Designing an antibody Fv against a BON domain-containing protein

The target, a BON domain-containing protein from Actinomycetes (possibly a single domain of it): MGGIVSRADLLKVFLRPDDDLAAEIRGEVVDRLFPVSHRGVKVDVTHGVATLTGSVRDTQLIPVATRLSQAVEGVVSVNCHLEGMPST

The starting Fv: VH: EVQLVQSGAEVKKPGESLKISCKGSGYEFELRGTSWVRQMPGKGLEWMGFIRPIFSEINYAPSFQGQVTISADKSISTAYLQWSSLKASDTAMYYCARSMGLTPKSPFASWGQGTLVTVSS VL: DIQMTQSPSSLSASVGDRVTITCRASQSISNKLAWYQQKPGKAPKLLIYAASILASGVPSRFSGSGSGTDFTLTISSLQPEDFATYYCQQGEGVPPTFGQGTKVEIK

Predicted structure:
């Protein structure tokens, strides 16, 4: 079998897909840590670089969200732009 | 580097208790969690359960629920698998493993060396 | 629980042979399938994840394909160090479950 491997096939072999990384960060980090405010948080992953934006109530959990996102295998770096909601 | 180092082989009698350990290093132990996998002599692999310390999260496979206790001491990055009363059918190799991702559904990227438990009458 | 069935249970092959092992899930698992190699007395080693992505340090003679329910592990040219037992594992549901294994032996 000396078939030619397509360019799309080669790309699939080398990287954990960004959509898989984003889904894991959404489900295992954002939704777990911020169950009340999770709808106000956006997760974007491009070439393994995760960016979290939005507002959360429990600001003390923002460093934890960064650490958990970094712990996902295949994530290259995390840009955490989460900020606090006005407190009562 | 990621490493999982398990406690040594055990030879026990039926009815005795046992607690084996798995020490993780080179990663965020409390965040990643640890799975336990049984391999009976000459048989395949069976996922027993999972612990992730940060959420106090423990999950068991249905066939192992109530049969073993999974615990951890996050201060020393160590997970435990424990029997209150061993049976001869508990004779097996026991592995700990770290998932690639944060859940036990993710592939197991790193494995401990295994702990052989022999329970003989 | 999602059941994983491997074929064949064992096979005999010579160095240089092309080897194909299949794995079938009892329901769709998308691409959430991993392959492991295990040698006697050793822990399993991850070879392939997401059905087709090689784990770090795995030789390119290993490849995976498939989606949904039917998956294939291929070794393009069997080497002496490849004689081992191979397991598939689904990552769609909890508990994660393994196939029963395929032993690859020297012919």
């Amino acid at each position: 079998m000396g078939g030619i491997v397509s360019r799309a096939d080669l790309l699939k072999v080398f990287l954990r897909p960004d959509d898989d990384l984003a889904a894991e960060i959404r489900g295992e980090v954002v939704d777990r840590l911020f169950p009340v405010s999770h709808r106000g948080v956006k997760v974007d992953v491009t070439h393994g670089v995760a960016t979290l934006t939005g507002s959360v109530r429990d600001t003390q959990l923002i460093p934890v969200a960064t650490r958990l996102s970094q712990a996902v295998e295949g994530v290259v770096s995390v840009n955490c732009h989460l900020e606090g909601m006005p407190s009562t | 580097e990621v490493q999982l180092v398990q406690s040594g082989a055990e030879v026990k009698k039926p009815g005795e208790s046992l607690k084996i350990s798995c020490k993780g290093s080179g990663y965020e132990f409390e965040l990643r969690g640890t799975s336990w996998v049984r391999q009976m002599p000459g048989k395949g692999l069976e996922w027993m359960g999972f612990i992730r310390p940060i959420f106090s999260e423990i999950n068991y496979a249905p066939s192992f629920q109530g049969q073993v206790t999974i615990s951890a001491d996050k201060s020393i990055s160590t997970a435990y698998l424990q029997w209150s009363s061993l049976k001869a059918s508990d004779t097996a190799m026991y592995y700990c493993a770290r998932s690639m991702g944060l859940t036990p559904k993710s592939p197991f990227a790193s494995w401990g060396q295994g702990t052989l438990v022999t329970v003989s009458s | 629980d999602i059941q994983m069935t491997q074929s064949p249970s064992s096979l005999s092959a010579s160095v240089g042979d092309r080897v194909t092992i299949t794995c079938r899930a009892s329901q769709s698992i998308s691409n959430k399938l991993a392959w492991y190699q295990q040698k006697p007395g050793k822990a399993p080693k991850l070879l392939i994840y997401a059905a087709s992505i090689l784990a770090s340090g795995v030789p390119s003679r290993f490849s995976g394909s498939g989606s949904g329910t039917d998956f294939t592990l291929t070794i393009s040219s069997l080497q002496p160090e490849d004689f081992a037992t191979y397991y598939c594992q689904q990552g769609e549901g909890v508990p994660p479950t393994f196939g029963q294994g395929t032993k690859v032996e020297i012919k």

The site is mostly helical. Target Leu33, Leu68, Ala71 and Val72 offer nonpolar surface, among acidic Asp20, Glu24, Glu28 and Glu73 and basic Arg16, Arg32 and Arg67. Binder residues are marked heavy or light, and numbering is sequential along each chain. Each design is made from the baseline, the best design so far. Nothing here was made or tested; structures and outcomes alike are computed.

1. Q: Heavy Arg52 forms a salt bridge with target Glu28 but lies near the like-charged target Arg32, while light Tyr49, in the framework, rests on target Arg16. Is binding diminished in the heavy R52Q + light Y49F design?
A: No, it is predicted to be about the same, and the baseline stays. Heavy Gln52 makes no lasting contact, and light Phe49 still meets target Arg16. Losing an attraction and a repulsion together may cancel out.

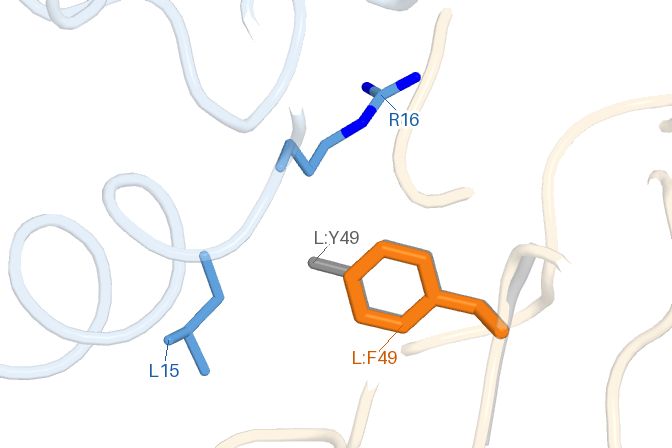
Light Y49F by target Leu15 and Arg16, with the old binder laid onto the new pose, the old side chain gray, the new one orange and target residues blue. Here and below, any dashes link polar atoms that lie close in one sampled model; the text counts only contacts that most of the models share.

2. Q: Heavy Phe55, in CDR-H2, lies against target Arg32 and Leu33. What does heavy F55K do to target engagement?
A: Weaker engagement is predicted. The complex cannot be placed reliably, perhaps because lysine gives up the ring's packing and brings positive charge toward target Arg32.

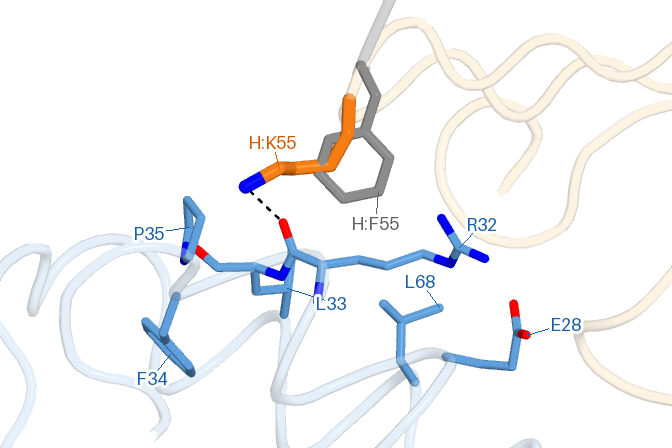
Heavy F55K with target Glu28, Arg32, Leu33 and Leu68.

3. Q: Heavy Arg52 pairs with target Glu28, which heavy Thr103 in CDR-H3 also touches. Does heavy R52Y + T103S improve binding over the baseline?
A: Yes, predicted binding improves greatly, and this becomes the baseline. Heavy Tyr52 only grazes target Leu68, and heavy Ser103 stays against target Glu28. The binder shifts, and target Glu73 loses its salt bridges to heavy Arg32 and Arg98 and its backbone hydrogen bond to heavy Met100. These contacts do not explain the gain, and neither mutation can be credited alone.

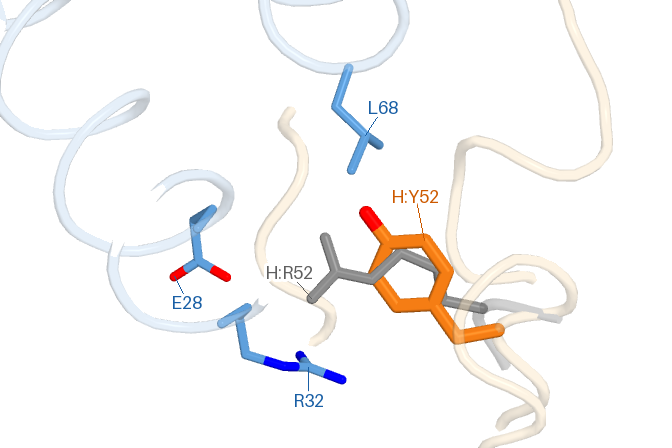
Heavy R52Y with target Glu28, Arg32 and Leu68.

4. Q: Heavy Ser103 sits against target Glu28. Judge heavy S103G: does binding drop?
A: Yes, it is predicted to drop sharply. Glycine hardly reaches target Glu28, and the binder moves. New contacts, including a restored salt bridge from heavy Arg98 to target Glu73, do not compensate. A small side chain here may both supply packing and steady the loop.

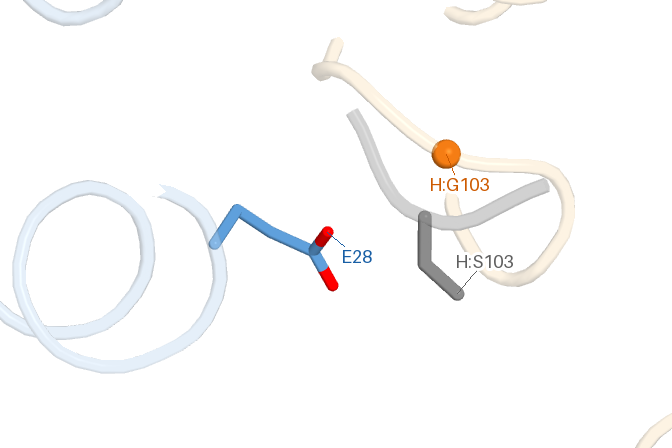
Heavy S103G with target Glu28.

5. Q: Heavy Glu57, in CDR-H2, forms a salt bridge with target Arg32. Heavy Leu102, in CDR-H3, nestles among target Glu28, Leu68 and Val72, its backbone hydrogen-bonded to target Glu24. Does heavy E57R + L102F reduce binding?
A: Yes, it greatly reduces predicted binding, leaving no dependable pose. Charge repulsion, crowding by the ring, or both could be responsible.

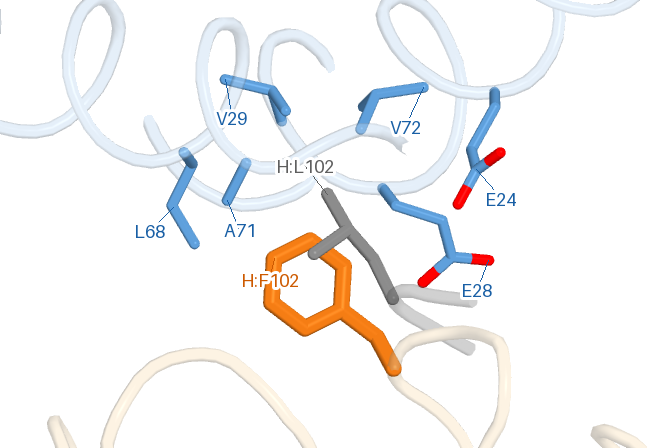
Heavy L102F, laid onto the earlier pose, with target Glu24, Glu28, Leu68 and Val72.

6. Q: Light Ser56, in CDR-L2, has no consistent contact with the target. Gain, loss or no change from light S56G?
A: A predicted loss. Glycine makes no lasting contact either, so the interface offers no explanation, though a looser loop is possible.

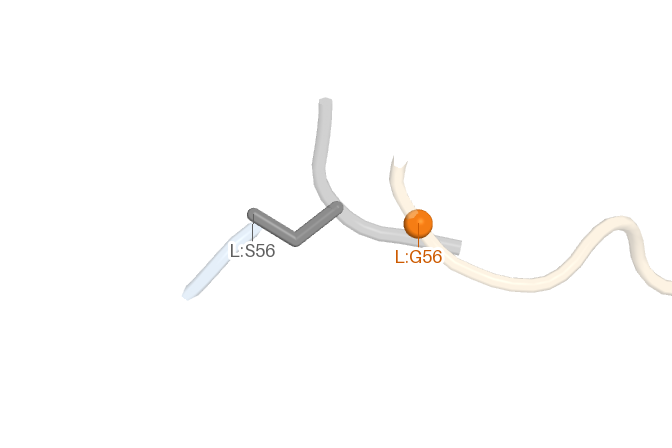
Light S56G, with no target residue near enough to draw.

7. Q: Heavy Arg32, in CDR-H1, hydrogen-bonds to the backbone of target Ala71, and heavy Tyr52 brushes target Leu68. Is binding diminished in the heavy R32M + Y52W design?
A: Yes, modelled binding is diminished. In a shifted pose, heavy Met32 leans on target Ala71 and heavy Trp52 on target Arg32. Heavy Met100 regains target Glu73, and light Ile53 reaches target Pro17. The lost hydrogen bond or the bulkier ring may outweigh these additions.

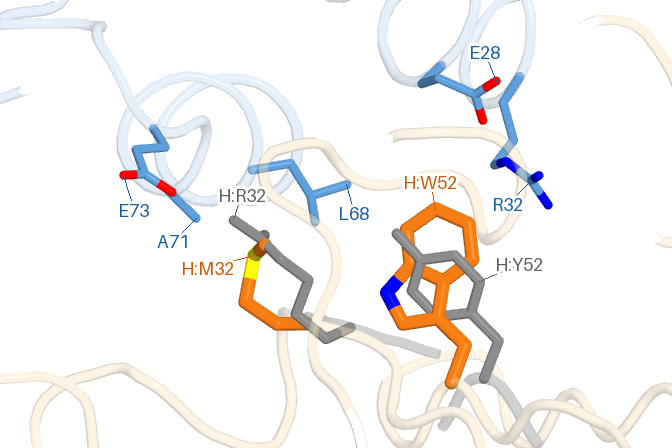
Heavy R32M + Y52W with target Arg32, Leu68, Ala71 and Glu73.

8. Q: In CDR-H1, heavy Glu28 forms a salt bridge with target Arg67, and heavy Leu31 covers target Arg67, Leu68 and Ala71. What follows for engagement from heavy E28Y + L31V?
A: Much weaker engagement is expected, and the binder's placement becomes uncertain. Tyrosine removes a matching charge and valine shortens a nonpolar side chain; either could account for the loss.

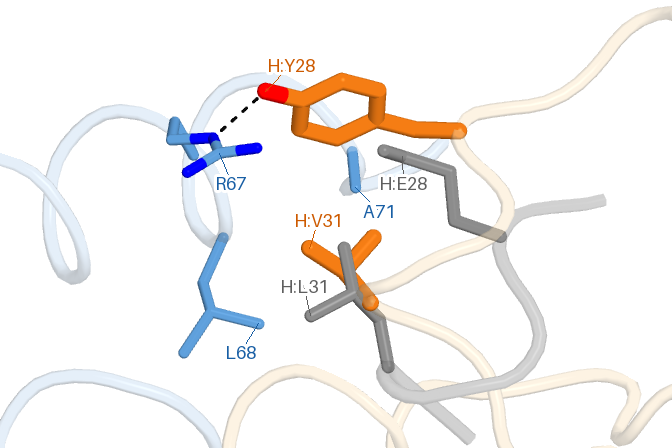
Heavy E28Y + L31V with target Arg67, Leu68 and Ala71.

9. Q: Heavy Tyr52 makes only glancing contact with target Leu68. Compared with the baseline, does heavy Y52D improve binding?
A: No, computed binding declines steeply, and no clear pose emerges. The original arginine here paired with target Glu28, so aspartate may be repelled by that same acid.

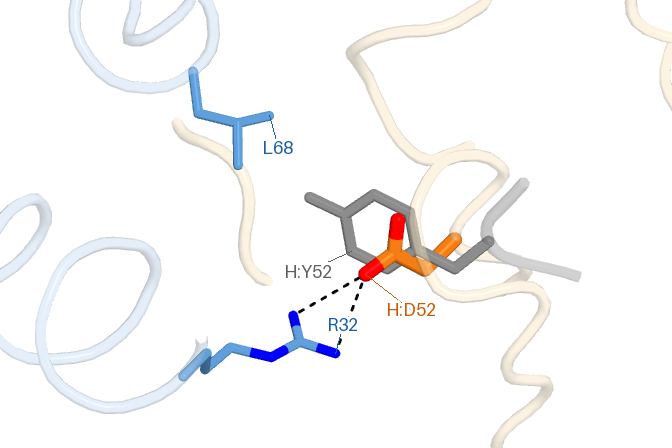
Heavy Y52D with target Arg32 and Leu68.

10. Q: Light Ile53, in CDR-L2, has no stable partner on the target. Judge light I53R: does binding drop?
A: No, predicted binding climbs, and the mutation joins the baseline. Light Arg53 forms a salt bridge with target Asp20. Its length and positive charge probably let it use an acid that isoleucine cannot.

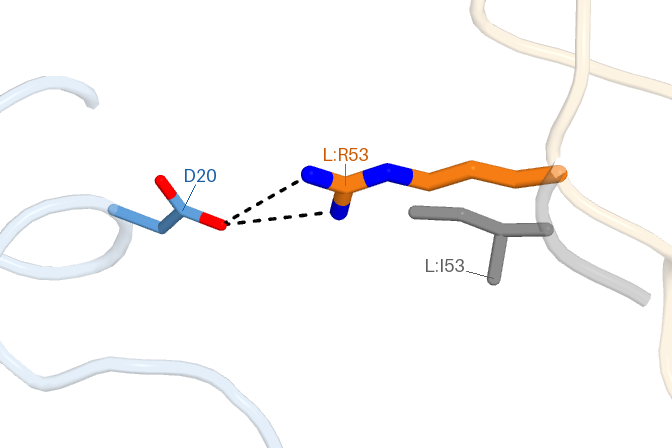
Light I53R with target Asp20.

11. Q: Heavy Phe55 now rests on target Arg32 and Leu68. Does heavy F55V reduce binding?
A: Yes, a large reduction is predicted, with no trustworthy pose. Nonpolar character alone seems insufficient, since valine lacks the ring's reach and flat face.

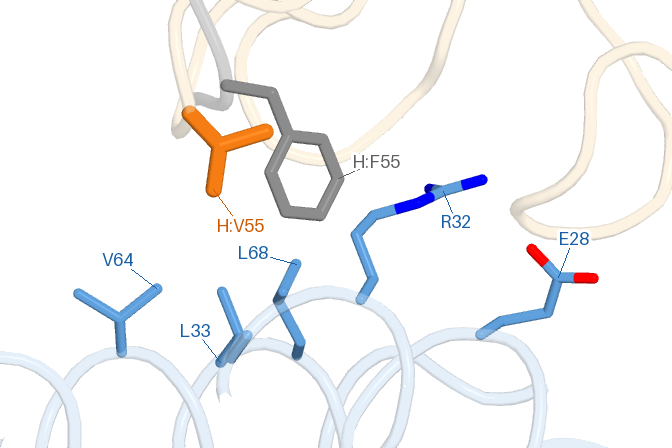
Heavy F55V with target Arg32, Leu33, Val64 and Leu68.

12. Q: Heavy Gly101, in CDR-H3, skims target Glu24. Heavy Leu102 hydrogen-bonds to that residue through its backbone and fits against target Glu28, Leu68 and Val72. Gain, loss or no change from heavy G101Y + L102F?
A: A large predicted loss, with the pose unresolved. Two adjacent rings may overcrowd the loop. Both designs containing heavy L102F fare badly, but neither isolates it.

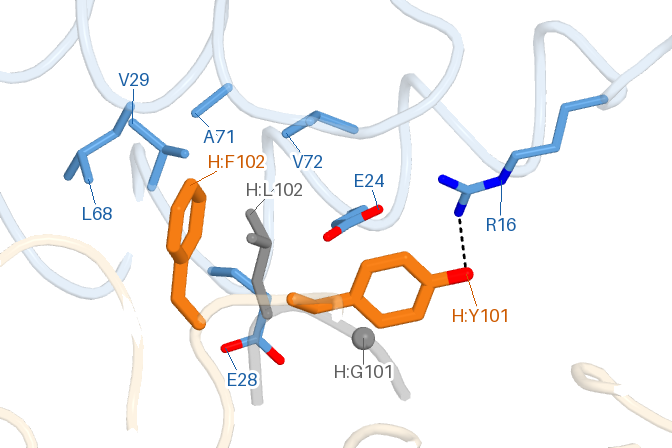
Heavy G101Y + L102F with target Arg16, Glu24, Glu28, Leu68 and Val72.

13. Q: Heavy Phe55 touches target Arg32 and Leu68, and heavy Glu57 pairs with the same arginine. Is binding diminished in the heavy F55Q + E57Q design?
A: Yes, it is predicted to be greatly diminished, and the model settles on no firm pose. Target Arg32 loses both an aromatic neighbour and a countercharge, which neutral amides probably cannot replace.

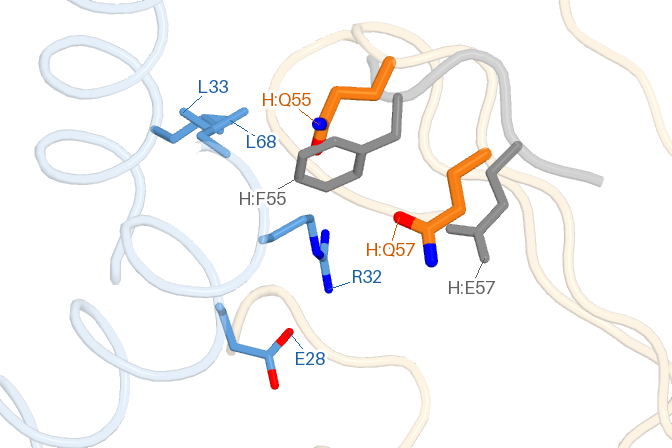
Heavy F55Q + E57Q with target Arg32, Leu33 and Leu68.

14. Q: Heavy Leu31 contacts target Arg67, Leu68 and Ala71, while heavy Phe55 contacts target Arg32 and Leu68. What is the consequence of heavy L31I + F55S for engagement?
A: Far weaker engagement is predicted, without a reliable pose. Losing the ring is a plausible cause, given the other replacements of heavy Phe55, though isoleucine's different branching may contribute.

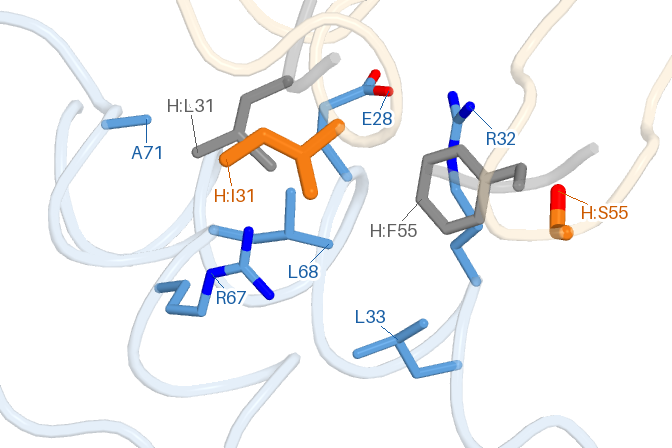
Heavy L31I + F55S with target Arg32, Leu33, Arg67, Leu68 and Ala71.

15. Q: Heavy Glu57 holds target Arg32 in a salt bridge. Does heavy E57R alone improve binding over the baseline?
A: No, predicted binding declines sharply, and the pose is in doubt. An attraction probably becomes a repulsion. This mutation could therefore explain design 5 without any contribution from heavy L102F.

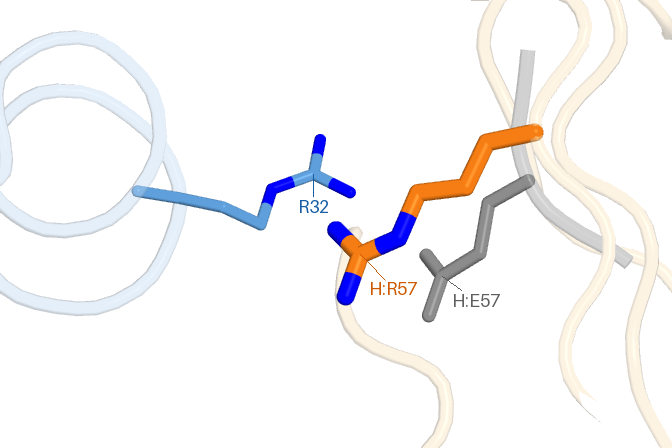
Heavy E57R with target Arg32.

16. Q: Heavy Gly101 just reaches target Glu24, and light Pro96, in CDR-L3, makes no regular target contact. Judge heavy G101H + light P96L: does binding drop?
A: No, it is predicted to climb, and both mutations enter the baseline. Heavy His101 lies against target Arg16 and Glu24, and heavy Glu30 adds packing against target Arg67. Histidine plausibly fills unused space, although light Leu96, still without a lasting contact, could help indirectly.

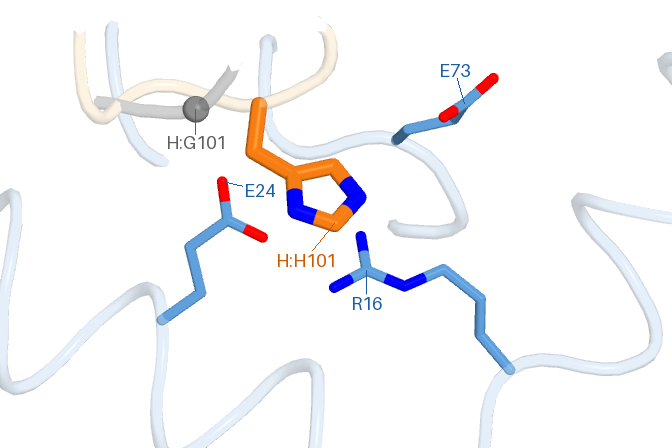
Heavy G101H with target Arg16, Glu24 and Glu73.

Design 16 is the best overall, carrying heavy R52Y + G101H + T103S and light I53R + P96L. Its interface is modelled with confidence, and its predicted binding is far better than that of the starting Fv.

Its sequence: VH: EVQLVQSGAEVKKPGESLKISCKGSGYEFELRGTSWVRQMPGKGLEWMGFIYPIFSEINYAPSFQGQVTISADKSISTAYLQWSSLKASDTAMYYCARSMHLSPKSPFASWGQGTLVTVSS VL: DIQMTQSPSSLSASVGDRVTITCRASQSISNKLAWYQQKPGKAPKLLIYAASRLASGVPSRFSGSGSGTDFTLTISSLQPEDFATYYCQQGEGVPLTFGQGTKVEIK

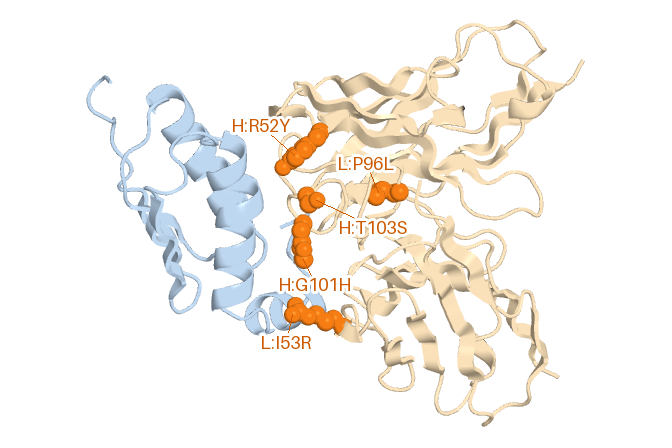
The whole final complex, with the target pale blue, the binder pale orange and side chains that differ from the start as orange spheres.

Against this target, the predictions favor nonpolar packing on target Leu68, surrounded by matched charges. Heavy Leu31, Phe55 and Leu102 supply the packing, with the clearest case for an aromatic ring at heavy 55. Acids at heavy 28 and 30 meet target Arg67, an acid at heavy 57 meets target Arg32, and arginine at light 53 meets target Asp20. Heavy Arg32 adds a hydrogen bond to the backbone of target Ala71. Heavy Tyr52 with heavy Ser103, and heavy His101 with light Leu96, are favored as pairs.

The predictions argue against small or polar residues at heavy 55, a positive charge at heavy 57, an acid at heavy 52, and glycine at heavy 103 or light 56. Phenylalanine at heavy 102 remains suspect, though its own effect is unknown.